Fitting a minibinder to a bacterial DUF985 protein

A phenylalanine sits in a surface loop of our target, a bacterial DUF985 domain-containing protein, with a serine on one side and a threonine on the other. It offers a binder a greasy ring to cover, right beside polar groups that can form hydrogen bonds. Here we follow variants of a 69-residue minibinder aimed at this site. Every structure and binding outcome below is computed, not measured.

Target sequence: MTNAQTIIAELRMQAHPEGGHYVETFRDNPSGGRGASSCIYYLLQAGERSHWHRIDAVEVWHYYAGAPLKLSLHHQERGWDVVLGPDVLSGQRPQSVVPVGGWQSAESLGDWTLVGCTVAPGFSFTGFEMAPPGWEPG

Starting binder sequence: RTFVERMREILEKGRSKIRSGDFDLPELKIILKNAKHEIEVELDSGKSPDPMEAMKLFFRAMRLLHLLQ

Modelled complex:
Amino acid sequence: MTNAQTIIAELRMQAHPEGGHYVETFRDNPSGGRGASSCIYYLLQAGERSHWHRIDAVEVWHYYAGAPLKLSLHHQERGWDVVLGPDVLSGQRPQSVVPVGGWQSAESLGDWTLVGCTVAPGFSFTGFEMAPPGWEPG
Amino acid sequence: RTFVERMREILEKGRSKIRSGDFDLPELKIILKNAKHEIEVELDSGKSPDPMEAMKLFFRAMRLLHLLQ
């Protein structure tokens, strides 16, 4: 039985201040700075959330392992959900794109989910916005 | 004092003022927004000697600003 703590230790992930565990695995910035892209592993356990936030870049979520993950999105007055997971034939999708400035939130649908998040251009705290507690888009 | 120590002090004073209610709203917003901006620059530089603490302070600043909305 694989548990989240074993994965966190193996991948040398760090606790995220706003929930879950993460590690940046790559940044395409040979000259320094923000760079053309950045990639993280991200792990959410039961009871943890990626709270509503948006960034100034495109973000792509990739399912890697564990339970499916509910990714909730809101952009240009439209809200929708994706079940991020490996069972394509039942309507899950292993990949989902969040447009620039789109609001996003996530939670695992089981004990834990491991995903990759790629951001292009690379992630920047200057371009990051988190919604207040209890806020919902729309 | 280090960057992290300076920012932590500013944010803790801000939290204390919010709890007591003894503050000027426009002024406190400016102070907290400036602190948040300095932390963003520090984190985005890729050169912070203590990036996890800076990241914690970033989110703390954001939550304090949410309380003032």

That loop phenylalanine is Phe125. Nearby on the target lie Phe128, Met130 and a stretch running from Gln14 to Glu18. The binder meets the loop with its second helix and lays its third across the wider site. Each variant is made from, and compared with, the working design, meaning the best one so far.

Is predicted binding better after changing binder phenylalanine 58 to leucine, or not?

Result: Not. It's worse. Phe58, on the third helix, rests against target Phe125 and Phe128, and with leucine no reliable binding pose emerges. Leucine is still hydrophobic, so the size and flat shape of the ring probably matter here.

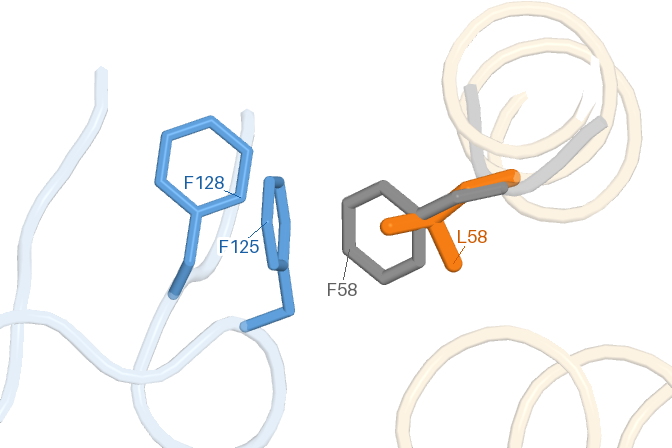
Phenylalanine 58 to leucine beside target Phe125 and Phe128, with the old side chain gray, the new one orange and target residues blue. The close-ups each come from a single predicted structure, whose polar contacts are dashed; the discussion ignores those that don't recur across predictions.

Which way does changing binder aspartate 44 to glycine shift predicted affinity?

Result: Downward, and a long way. From the second helix, Asp44 hydrogen-bonds to target Ser124 and Thr126 and to the backbone of Phe125 and Thr126. The glycine variant cannot be placed with confidence. Glycine has no side chain to make those bonds, and it may loosen the helix too.

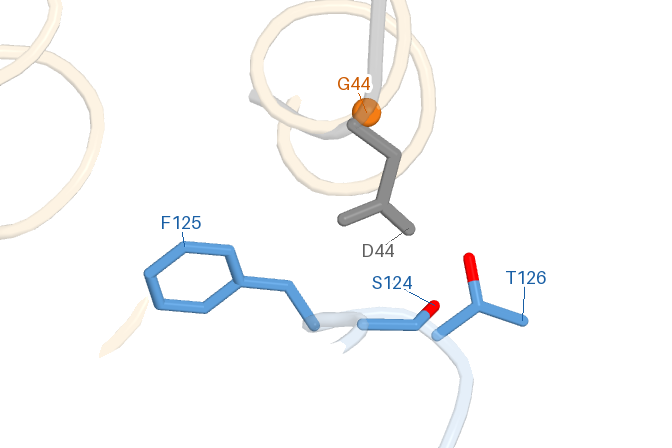
Aspartate 44 to glycine, laid onto the earlier pose near target Ser124, Phe125 and Thr126.

What is the verdict on binder methionine 55 to alanine?

Result: Detrimental to predicted binding. Met55 reaches from the third helix to target His16, Pro17, Tyr22 and Phe125, whereas alanine only grazes Pro17. Binder His66 picks up a contact with target Pro133, but that apparently cannot make up for the lost packing.

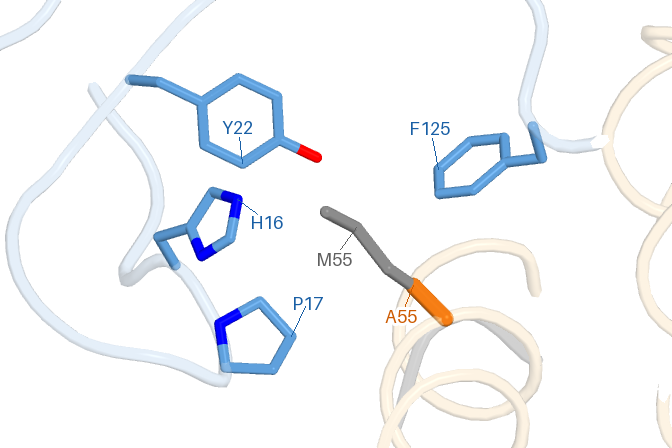
Methionine 55 to alanine among target His16, Pro17, Tyr22 and Phe125.

Does changing binder leucine 43 to phenylalanine leave binding intact?

Result: No, it is predicted to impair binding severely. Leu43, on the second helix, lies against target Phe125, and the variant has no convincing pose. Aromatic rings often pair well, but this space may be too tight for another one.

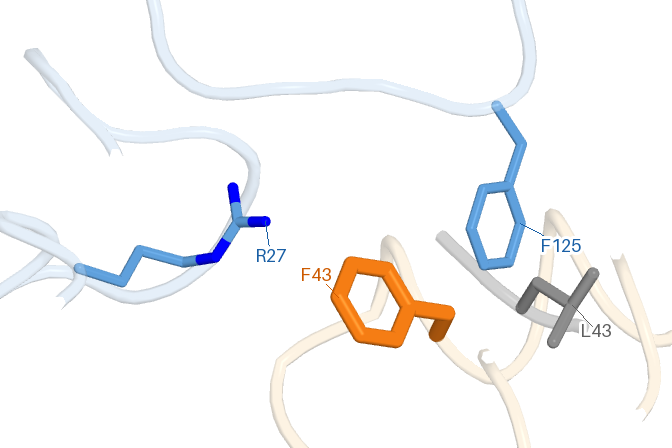
Leucine 43 to phenylalanine, with target Arg27 and Phe125.

If we change binder glutamate 40 to leucine, do we lose affinity?

Result: Yes, predicted affinity falls. Glu40, also on the second helix, touches target Phe125 and Thr126. With leucine the binder's placement becomes uncertain, which suggests that simply making this position greasier does not suit the loop.

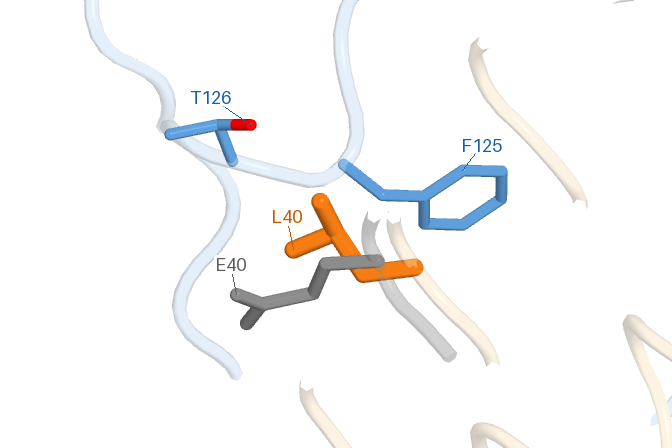
Glutamate 40 to leucine next to target Phe125 and Thr126.

What are three binder replacements together likely to do: aspartate 44 to valine, phenylalanine 58 to tyrosine and methionine 62 to isoleucine?

Result: Greatly diminish predicted binding. No dependable pose remains. Valine cannot make Asp44's hydrogen bonds, tyrosine adds a hydroxyl near the target's phenylalanines, and isoleucine reshapes a third-helix contact with target Phe128 and Met130. The earlier glycine variant makes losing Asp44 a reasonable suspect, but the effects cannot be separated.

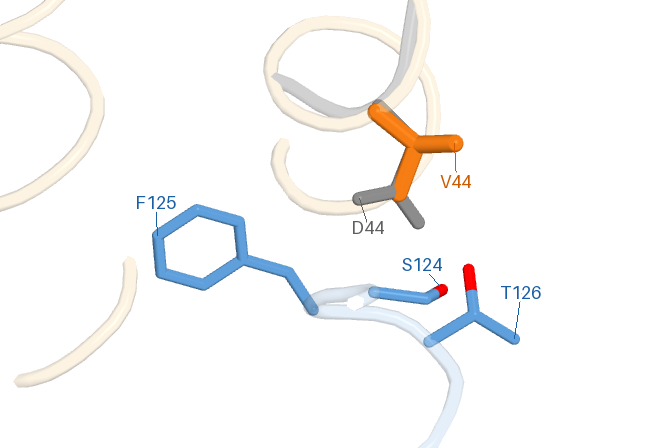
Aspartate 44 to valine, laid onto the earlier pose near target Ser124, Phe125 and Thr126.

Is predicted binding better after changing binder glutamate 40 to alanine, or not?

Result: Better, yes, by a wide margin. Alanine touches target Phe125 and Thr126 just as glutamate did, so the contacts alone do not explain the gain. A methyl group may fit more comfortably against the loop while avoiding the cost of partly burying a charge. Ala40 joins the working design.

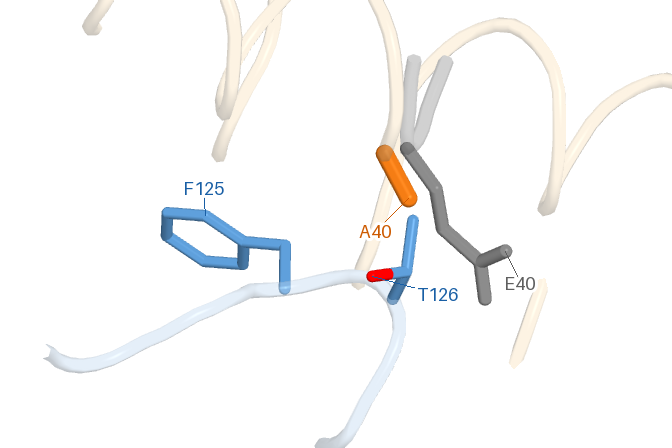
Glutamate 40 to alanine next to target Phe125 and Thr126.

In which direction does changing binder alanine 40 to histidine move affinity?

Result: Sharply downward, by the prediction. Where alanine sat against target Phe125 and Thr126, histidine brings a bulky, polar ring, and the complex has no clear arrangement. Crowding is a likely cause, and Ala40 stays.

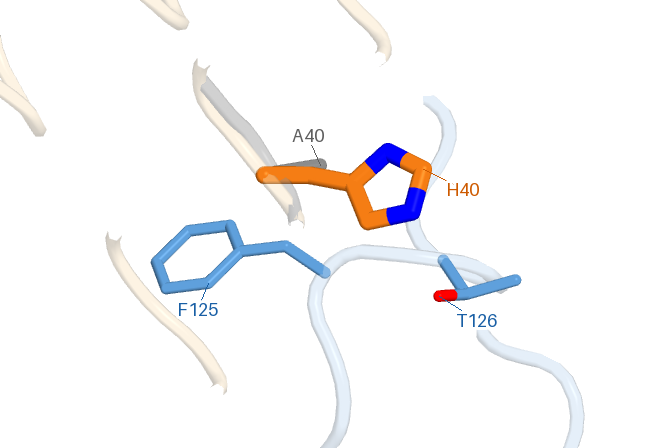
Alanine 40 to histidine next to target Phe125 and Thr126.

The verdict on binder phenylalanine 59 to valine?

Result: Strongly detrimental to modelled binding. Phe59, on the third helix, spans target His16, Pro17, Glu18, Phe128 and Met130, while valine reaches only Pro17. Elsewhere, binder Asp44 loses its hydrogen bonds to target Thr126, and binder Met52 leaves target Gln14. The ring seems to bridge the two sides of the site and help seat the binder.

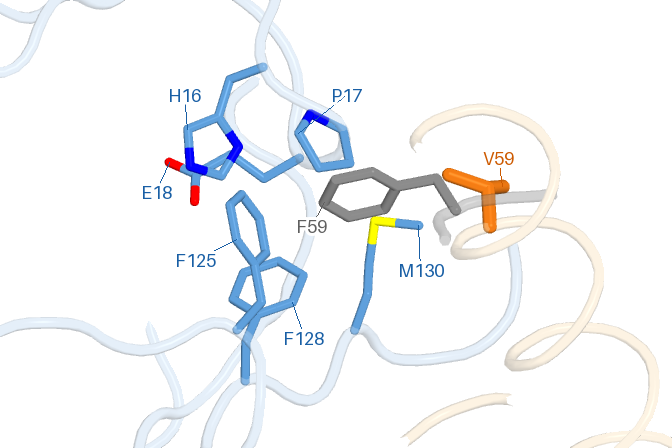
Phenylalanine 59 to valine among target His16, Pro17, Glu18, Phe125, Phe128 and Met130.

Is binding left intact by changing binder leucine 43 to lysine, arginine 63 to valine and glutamine 69 to methionine?

Result: No, predicted binding is badly impaired. The variant has no trustworthy pose. Lysine puts a charge where Leu43 met target Phe125, and valine cannot form the salt bridge between Arg63, on the third helix, and target Glu18. Gln69, at the binder's tip, only brushed target Pro132. The first two replacements look more damaging, though neither is tested alone.

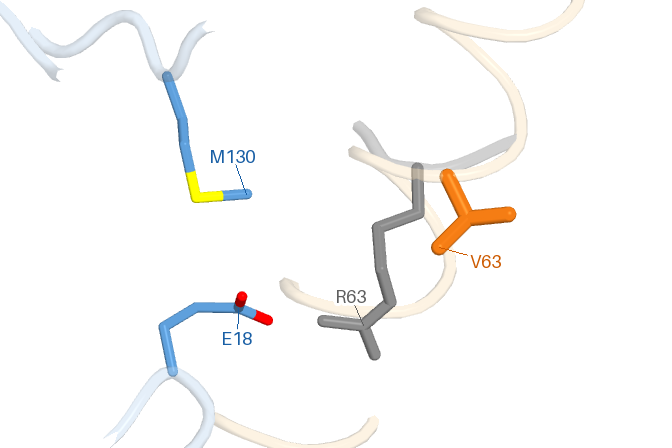
Arginine 63 to valine, laid onto the earlier pose near target Glu18 and Met130.

If we change binder aspartate 44 to leucine, methionine 55 to tyrosine and phenylalanine 58 to tyrosine, do we lose affinity?

Result: Yes, computed affinity falls steeply. The binder cannot be positioned reliably. Leucine gives up the hydrogen bonds to the target loop, while the tyrosines add bulk and hydroxyls where Met55 and Phe58 fitted around target Phe125. Any or all of these could be responsible.

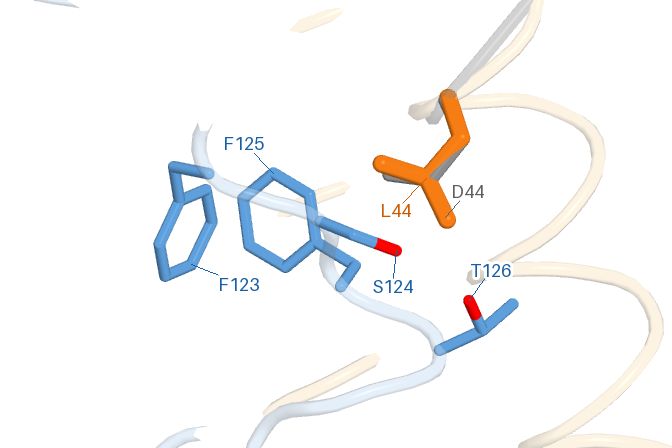
Aspartate 44 to leucine, laid onto the earlier pose near target Phe123, Ser124, Phe125 and Thr126.

What is changing binder alanine 40 to isoleucine likely to do?

Result: Diminish predicted binding a great deal. Isoleucine still touches target Phe125 and Thr126, but binder Asp44, one helical turn away, loses its packing against Phe125 and its hydrogen bonds to Thr126. The branched side chain may act as a wedge between helix and loop.

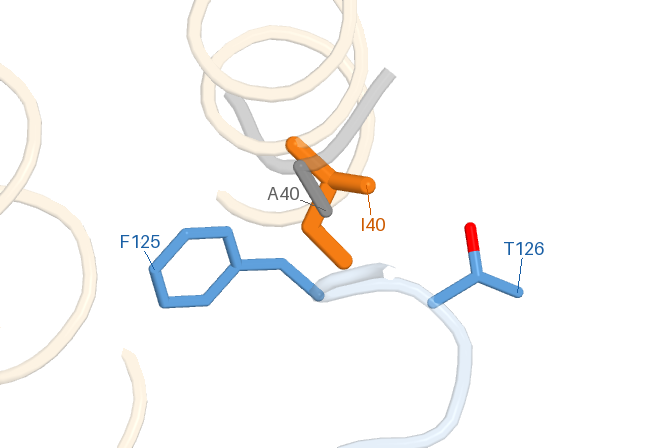
Alanine 40 to isoleucine next to target Phe125 and Thr126.

Is predicted binding better after changing binder phenylalanine 59 to isoleucine?

Result: No, it's worse. Isoleucine keeps target Glu18 and Met130 but loses His16, Pro17 and Phe128. Binder Met52 trades target Gln14 for Ala15, and binder Asp44 again loses its bonds to target Thr126. The drop is milder than with valine, yet neither branched side chain appears able to cover what the ring does.

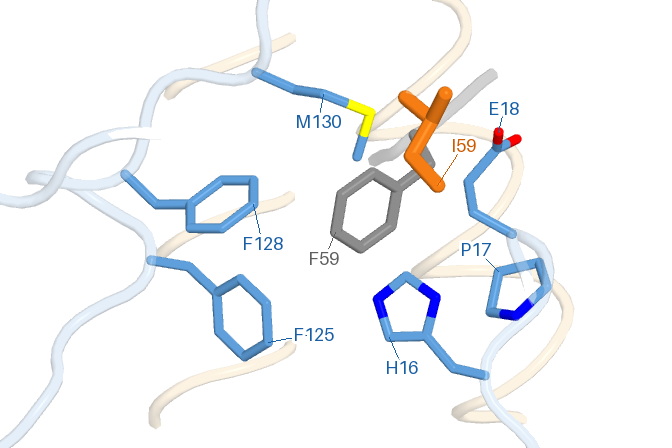
Phenylalanine 59 to isoleucine among target His16, Pro17, Glu18, Phe125, Phe128 and Met130.

Which way does changing binder lysine 56 to leucine shift affinity?

Result: Upward; affinity is expected to rise. Both side chains lean from the third helix onto target Pro17, so no new partner accounts for the gain. Leucine may simply offer the proline ring a better nonpolar surface. The working design now carries Leu56 along with Ala40.

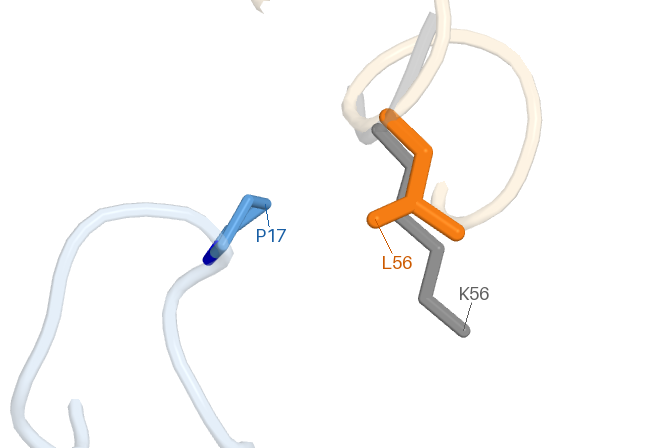
Lysine 56 to leucine beside target Pro17.

What is the verdict on binder methionine 62 to lysine?

Result: Highly detrimental to predicted binding. In the working design, Met62 lies along target Phe128, Glu129 and Met130, and with lysine no credible pose is found. The two side chains are similar in length, so the trouble is probably a charge on a largely hydrophobic patch, even with a glutamate nearby.

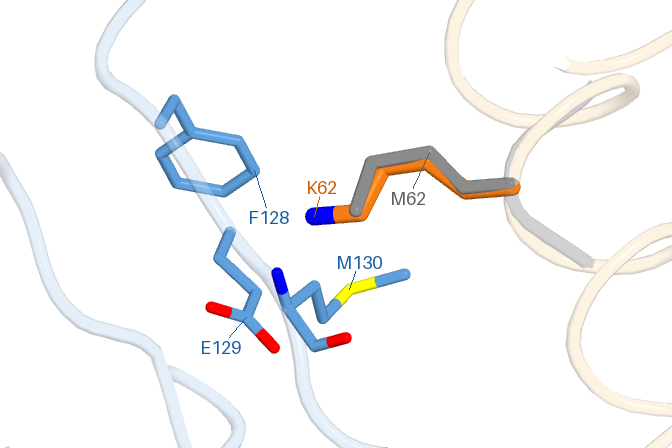
Methionine 62 to lysine, laid onto the earlier pose near target Phe128, Glu129 and Met130.

Does changing binder leucine 43 to proline leave binding intact?

Result: No, modelled binding suffers heavily. The pose becomes uncertain. Proline lacks leucine's reach toward target Phe125 and cannot donate a helical backbone hydrogen bond, so it may also distort the stretch carrying binder Ala40 and Asp44.

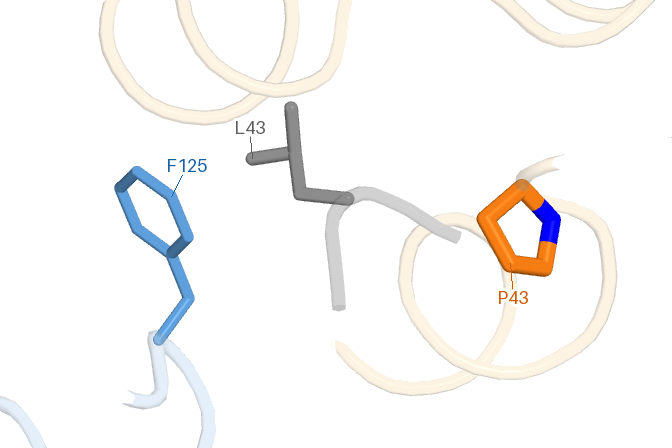
Leucine 43 to proline, laid onto the earlier pose near target Phe125.

If we change binder isoleucine 31 to threonine, leucine 56 back to lysine and methionine 62 to isoleucine, do we lose affinity?

Result: No, we are predicted to gain it. Position 31, on the second helix, has no lasting target contact before or after. Lys56 touches target Pro17 as leucine did, and Ile62 keeps target Phe128 and Met130 while letting go of Glu129. These contacts do not explain the gain, and no single replacement can take the credit. All three enter the working design. Ile62 also appeared in an earlier combination that fared poorly, a reminder not to judge a replacement by its company.

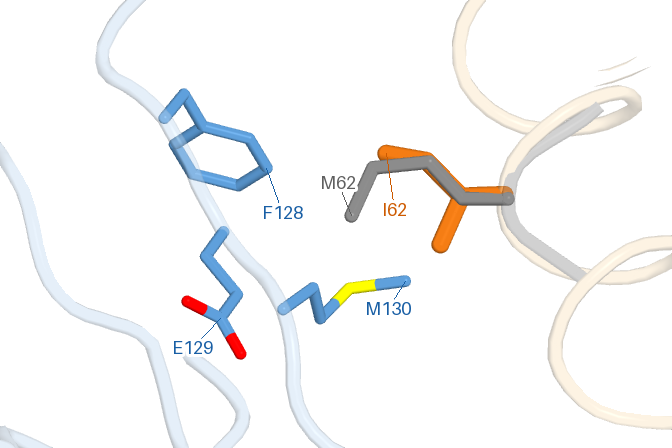
Methionine 62 to isoleucine beside target Phe128, Glu129 and Met130.

What is changing binder alanine 40 to lysine likely to do?

Result: Cut predicted binding drastically. Alanine's compact contact with target Phe125 and Thr126 gives way to a long, charged side chain, and no well-defined complex results. As with histidine and isoleucine, a lack of room is a plausible reason.

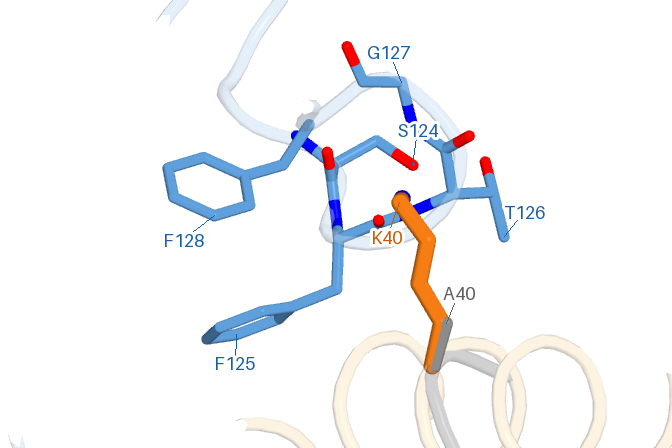
Alanine 40 to lysine, laid onto the earlier pose near target Ser124 through Phe128.

Is predicted binding better after changing binder aspartate 24 to glutamate, or not?

Result: Not. It's far worse. Asp24 sits in a binder loop with no consistent target contact, yet the variant has no reliable pose, so the interface offers no explanation. Aspartate often caps the start of a helix and glutamate does that less well, but such a role here is a guess.

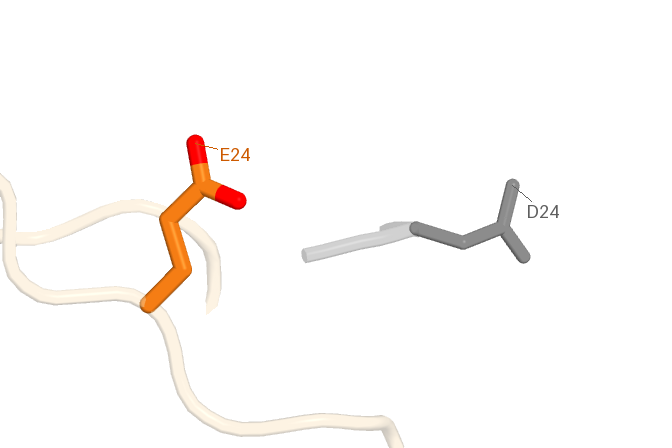
Aspartate 24 to glutamate, laid onto the earlier pose, with no target residue close enough to draw.

The best design overall differs from the start by isoleucine 31 to threonine, glutamate 40 to alanine and methionine 62 to isoleucine. It is predicted to bind far better than the start, and its interface is modelled with confidence.

Final binder sequence: RTFVERMREILEKGRSKIRSGDFDLPELKITLKNAKHEIAVELDSGKSPDPMEAMKLFFRAIRLLHLLQ

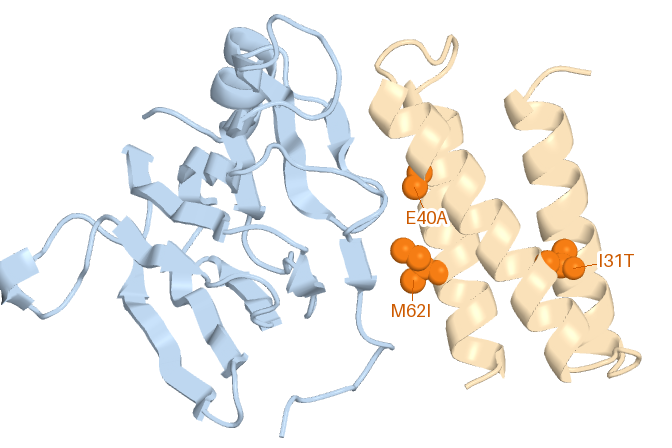
The whole final complex, with the target pale blue, the binder pale orange and side chains that differ from the start as orange spheres.

So what does this target want? At its Phe125 loop, the predictions favor a small alanine at binder position 40, a leucine at 43 against the ring, and an aspartate at 44. In the final design that aspartate hydrogen-bonds to target Ser124 and the backbone of Phe125. Its earlier bonds to Thr126 are absent, so those appear dispensable.

Along the binder's third helix, the predictions favor broad hydrophobic coverage: a long methionine at 55, a phenylalanine at 58 against target Phe125 and Phe128, and another at 59 reaching from target His16 to Met130. Position 62 suits a nonpolar side chain such as isoleucine or methionine. Position 56 accepts lysine or leucine, with leucine ahead when compared alone. At the edges, binder Arg63 pairs with target Glu18, binder His66 bonds to the backbone of target Met130, and binder Met52 covers target Gln14 and Pro17, though no variant isolates their contributions.

The predictions argue against bulk at binder position 40, a phenylalanine or proline at 43, a side chain unable to hydrogen-bond at 44, smaller side chains at 55, 58 or 59, and a positive charge at 62. They also favor leaving binder Asp24 alone, even though it lies away from the interface.